# Design review: a nanobody against a Lachnospiraceae 4'-phosphopantetheinyl transferase domain

## The starting design and how it sits

The starting design is a 125-residue nanobody (VHH) modelled against a 4'-phosphopantetheinyl transferase domain-containing protein from Lachnospiraceae, of which the sequence here may be a single domain. All structures and binding outcomes in this review are computed, not measured.

Target sequence: MHQISIYSFRMDGKKTKGAVLQQAVESYCRKNGCGNPEDSAWEVRKTDKGKPFFVNQPGRYLSVTDSGRTRMIALGDCPVGIDLQLPETRGGKNRTREEQCLVLAGRWFHPEESCWIAGAADFQTENGRCARKSLQQINSGTDIFSDVTGRFFQVWTGKEAYVKYTGSGIDRDFSRISVMDPAFPAVLSWFAVRAEDREGREKNALLCVCTGETAEIHMQRTWKT

Starting design: QVQLVESGGGVVQTGDSLMLSCTVSGHISSVNALGWFRQTPRKQREFVAAISLPDGSTIYGNSVKGRFTVSRDNAKNMVYLRMNSLKPEDTAVYFCAVALVYPRGGEYILIPLYWGQGTQVTVSS

Residues are numbered sequentially along each chain, not by an antibody scheme.

The binder covers a helical patch and an adjoining loop. In CDR1, S29 hydrogen-bonds to target E99 and V31 rests on target V103. CDR3 continues across the helices, with L100 and Y102 at target L102, R104 and I109 against target P111, and I111 on target S114, C115 and F123.

The backbones of binder Y108 and L110 pair with those of target loop residues E126 and Q124. The binder's F37, Q44, R45, F47, I59 and N62 gather around the same loop, between target Q124 and R129.

## The CDR3 backbone pairing and the CDR1 patch

Trial 1 makes Y108R, and predicted affinity for the target is about unchanged from the starting design. The tyrosine holds target E126 through backbone hydrogen bonds. Arginine keeps the backbone pairing, lies against E126 and forms a salt bridge with it, while binder E107 gains a hydrogen bond to target T125. The new charge pair may only repay the cost of taking both groups out of water. The starting design remains the running best.

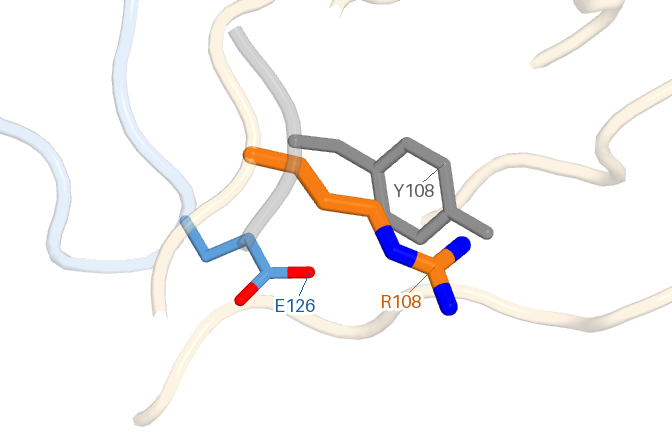
Close-up of Y108R beside target E126, with the old side chain in gray, the new one in orange and the target in blue. The close-ups each come from a single predicted structure, whose polar contacts are dashed; a bond that most other predictions lack is treated as absent in the text.

In trial 2, S29D renders the binder far less sticky toward the target in the prediction. This CDR1 serine touches target E99 and hydrogen-bonds to it. The aspartate variant cannot be placed reliably, so it has no contacts to read. A likely cause is that a carboxylate next to E99 replaces a hydrogen-bond donor with a repelling negative charge. S29 stays.

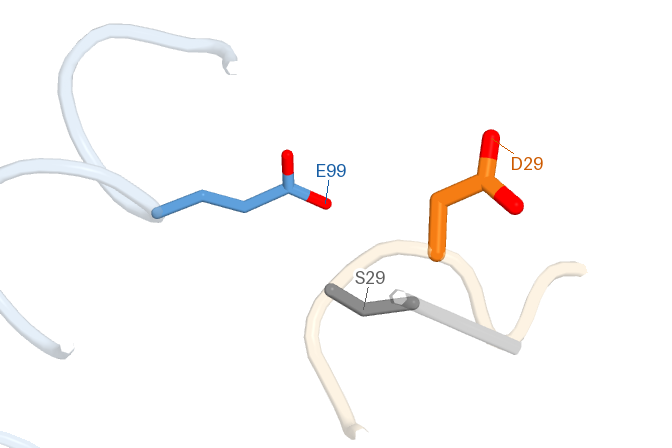
Close-up of S29D near target E99, with the variant laid onto the earlier design's pose.

V31I, in trial 3, is worth a look because it improves predicted binding. Valine reaches only target V103, whereas isoleucine meets target E99, L102 and V103. The extra carbon appears to fill space along the helix while preserving the branched shape of the side chain. V31I is carried forward in the new running best.

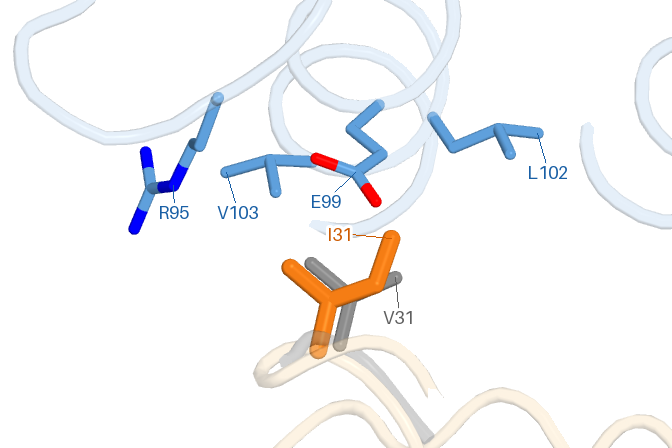
Close-up of V31I with target R95, E99, L102 and V103.

After Y108S in trial 4, computed affinity is about the same as for the running best. Serine retains the backbone bonds to target E126 and adds a side-chain hydrogen bond to it. Binder E107 also gains a hydrogen bond to target T125, and binder L110 settles against target T125 and E126. Since tyrosine, arginine and serine fare alike, position 108 seems to contribute mainly through its backbone. The mutation is not kept.

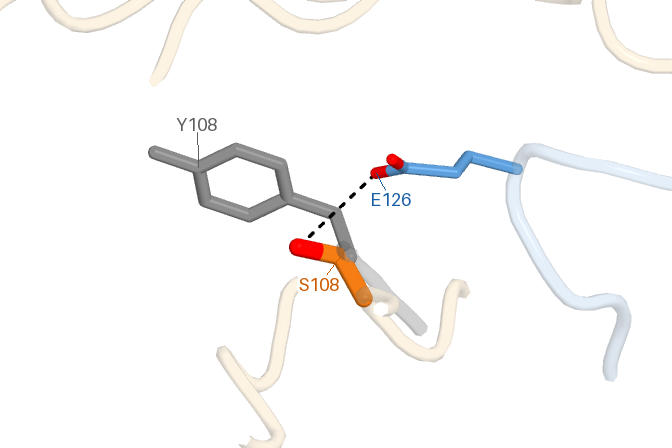
Close-up of Y108S with target E126.

In trial 5, I31M makes the modelled binder less sticky toward the target. Where isoleucine sits against target E99, L102 and V103, methionine only grazes V103. Binder S29 loses its hydrogen bond to target E99, although binder H27 gains one. The longer, more flexible chain probably fits this patch less well than a compact branched one, so hydrophobicity alone seems insufficient. I31 stays.

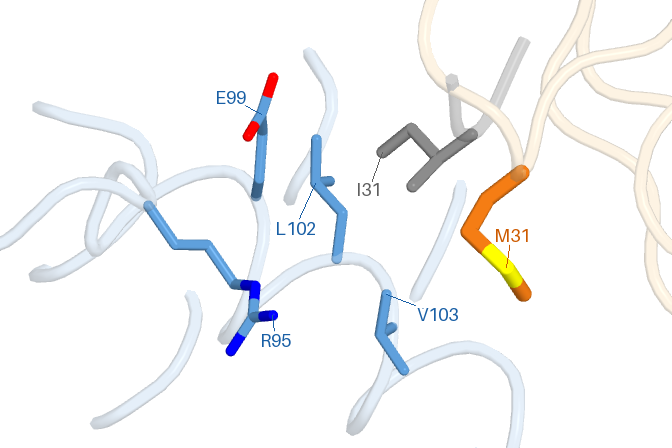
Close-up of I31M with target R95, E99, L102 and V103.

## CDR3 across the target's helices and loops

Trial 6, R104W, deserves attention because it improves predicted binding. In the running best, the arginine hydrogen-bonds to target S175 and to the backbone of target F109. Tryptophan gives up those bonds and lies against target H110, P111 and S175. A broad ring plausibly suits the proline and histidine surface better than a flexible charged chain does.

Elsewhere, binder S29, Y102 and L110 gain packing against target E99, S114 and E126 respectively, while Y102 loses its packing against target L102. R104W joins V31I in the running best.

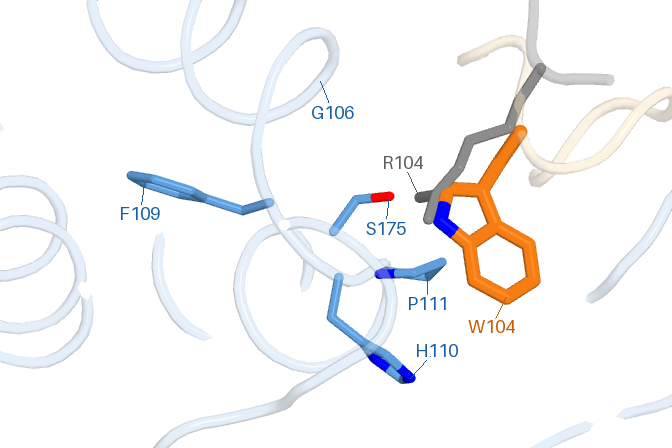
Close-up of R104W with target G106, F109, H110, P111 and S175.

Trial 7 makes L110F, after which expected affinity is essentially unchanged. Both residues pair with the backbone of target Q124 and touch target E126, so the ring finds no new partner. Binder S29 also loses its packing against target E99. The backbone bond may matter more here than the choice between these side chains, and L110 stays.

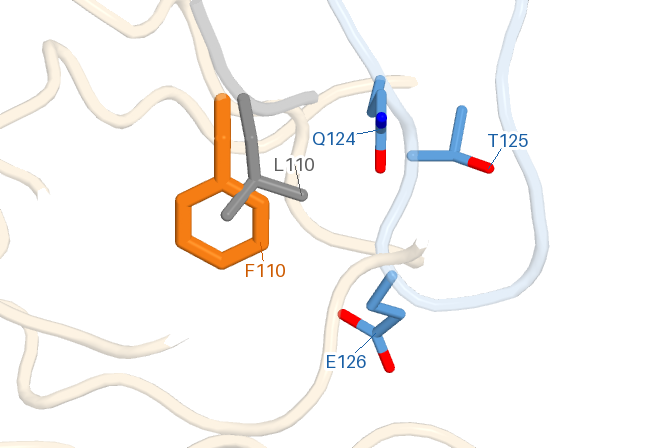
Close-up of L110F with target Q124, T125 and E126.

In trial 8, Y102N is predicted to leave the binder far less sticky. The tyrosine hydrogen-bonds to the backbone of target L102 and lies across target G106 and S114. With asparagine, no dependable bound arrangement emerges. Glycine leaves room on a helix surface for a ring to approach closely, and asparagine is probably too short to cover that surface and reach the same bond. Y102 stays.

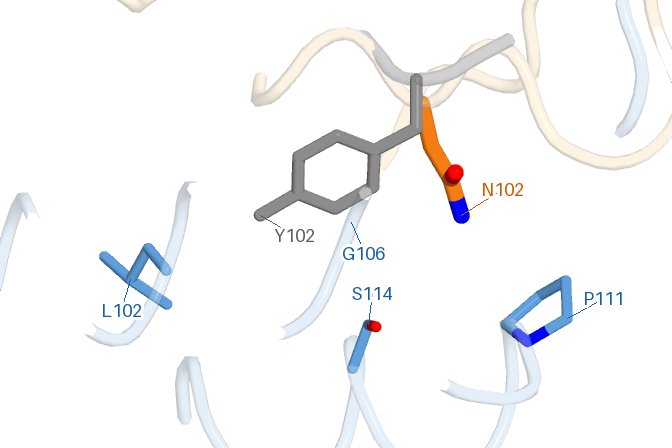
Close-up of Y102N with target L102, G106, P111 and S114, the variant laid onto the earlier design's pose.

## CDR3 at target S114, C115 and the T125 loop

I111V, in trial 9, is worth examining because it impairs predicted binding. Binder I111 rests on target S114 and C115, and valine keeps only C115. Removing a single carbon apparently leaves the side chain too short to span the patch. The running best keeps isoleucine.

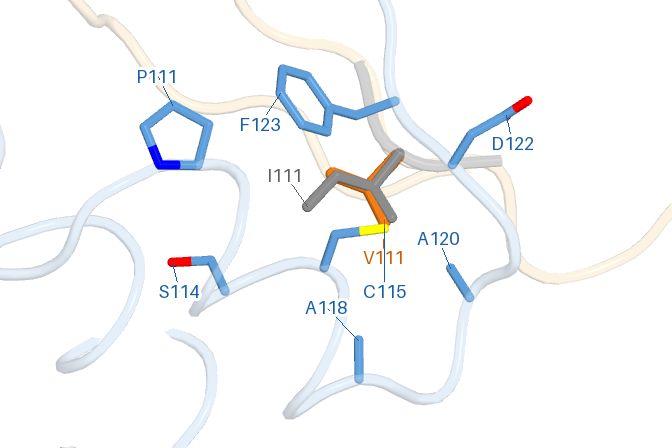
Close-up of I111V with target S114, C115 and nearby residues including P111, A118 and F123.

Trial 10 combines E107T/I111P, and predicted affinity is greatly reduced. In the running best, binder E107 lies against target T125 and E126, and binder I111 against target S114 and C115. The double mutant yields no trustworthy placement. Proline removes a backbone NH and restricts loop shape, which could disturb the neighbouring pairing with target Q124, while threonine shortens position 107 and removes its charge. The loss cannot be assigned to either mutation alone, and neither is kept.

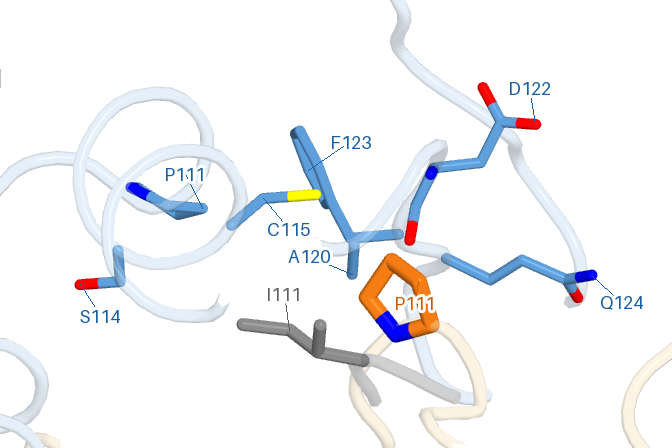
Close-up of I111P with target residues including S114, C115, F123 and Q124, the variant laid onto the earlier design's pose.

In trial 11, E107R renders the binder less sticky in the model. Glutamate contacts target T125 and E126, while arginine keeps only E126 and forms no salt bridge with it. The lost T125 contact may explain the drop. The target loop also carries R129, so a positive charge may be less welcome than E126 alone would suggest. E107 stays.

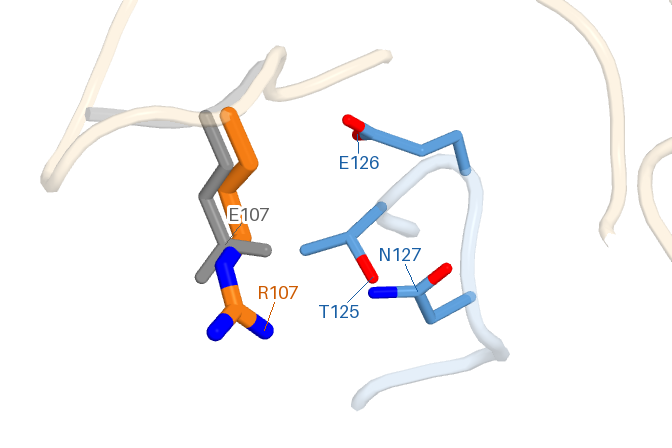
Close-up of E107R with target T125, E126 and N127.

Trial 12, I111Y, merits a look because it weakens computed binding. Tyrosine keeps the isoleucine's contacts with target S114 and C115, extends to target P111 and F123, and hydrogen-bonds to the backbone of that proline. However, binder S29, I31 and Y102 lose their packing against target E99, V103 and S114 respectively. The bulky ring may shift the whole binder, so that local gains cost fit elsewhere. I111 stays.

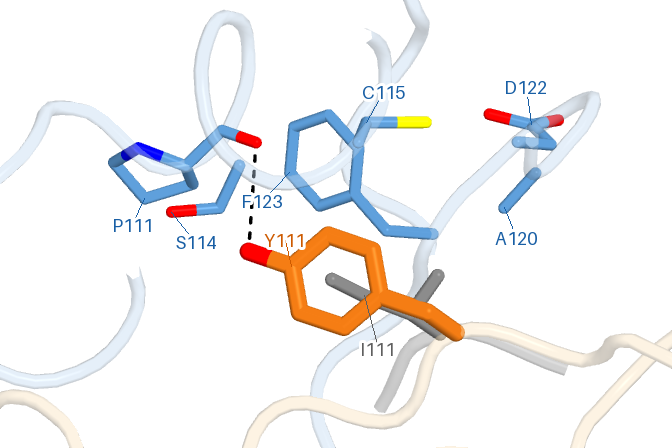
Close-up of I111Y with target residues including P111, S114, C115 and F123.

## The interface rim and the Q124 pairing

After N32Y/A99L in trial 13, predicted affinity is improved. Neither binder N32 in CDR1 nor binder A99 in CDR3 has a consistent contact with the target. The new Y32 only brushes target L102, and L99 still makes no lasting contact. Binder L110 gains packing against target Q124, while binder E107 loses it against target E126.

These small changes do not explain the gain. The larger side chains might support the binder's own loops, but neither mutation is tested alone. Both are carried forward in the running best.

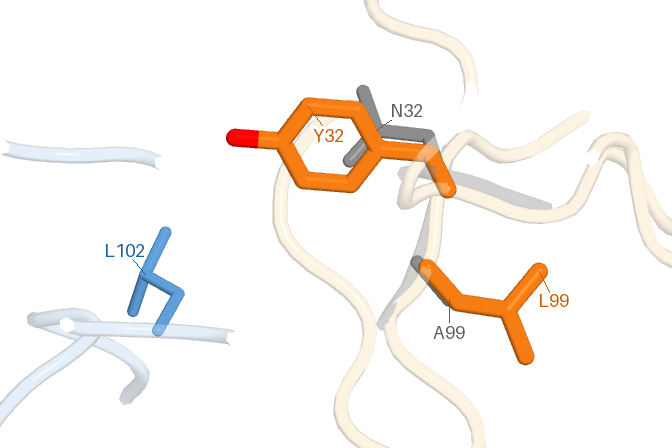
Close-up of N32Y/A99L with target L102.

In trial 14, P103R/L110F leaves the binder about as sticky as before in the prediction. Binder P103 has no regular partner on the target, and arginine merely skims target G106. Binder F110 repeats the leucine's backbone bond to target Q124 and its packing along target Q124, T125 and E126. Binder W104 gains a hydrogen bond to the backbone of target S175, while binder F47 and I59 lose contact with target E126. These shifts may offset one another, and the pair is not kept.

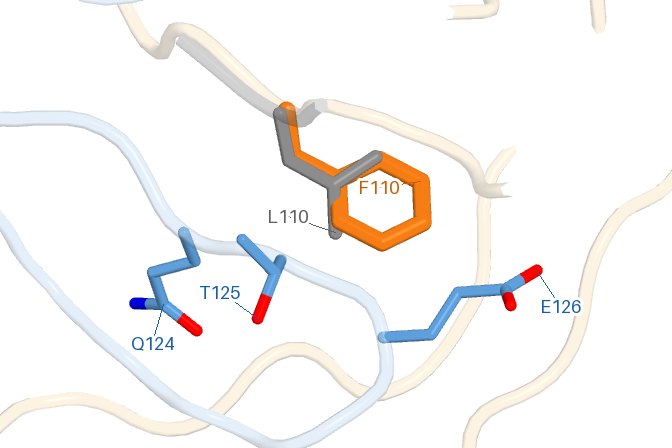
Close-up of L110F with target Q124, T125 and E126.

## The whole interface

The best design overall is that of trial 13, which carries V31I/N32Y/A99L/R104W. It is predicted to bind far better than the starting design, and its interface is modelled with confidence.

Final design: QVQLVESGGGVVQTGDSLMLSCTVSGHISSIYALGWFRQTPRKQREFVAAISLPDGSTIYGNSVKGRFTVSRDNAKNMVYLRMNSLKPEDTAVYFCAVLLVYPWGGEYILIPLYWGQGTQVTVSS

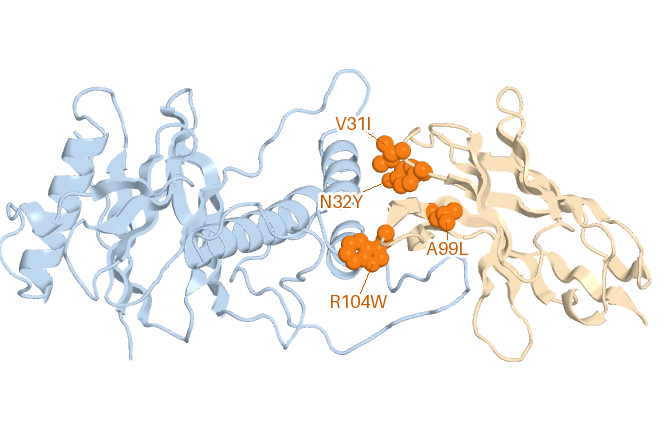
The whole final complex, with the target in pale blue, the binder in pale orange and the side chains that differ from the start as orange spheres.

On the target's helical patch, the predictions favor closely fitted side chains. Binder position 29 suits a small neutral hydrogen-bond donor facing target E99, and position 102 suits a tyrosine that covers target G106 and reaches the backbone of target L102. Isoleucine is the best residue tried at both binder 31 and binder 111. Tryptophan is preferred to arginine at binder 104, against target H110, P111 and S175, and binder Y32 and L99 are favored as a pair for reasons that remain unclear.

Along the target loop, the predictions favor keeping the backbone pairing of binder 108 and 110 with target E126 and Q124, where the side chains tried make little difference. They also favor glutamate at binder 107, which in the final model touches target T125 and forms a salt bridge with target R129 despite lying near the like charge of E126.

The binder changes they disfavor are a negative charge at 29, methionine at 31, a short polar residue at 102, arginine at 107, a smaller or much bulkier residue at 111, and the combination E107T/I111P.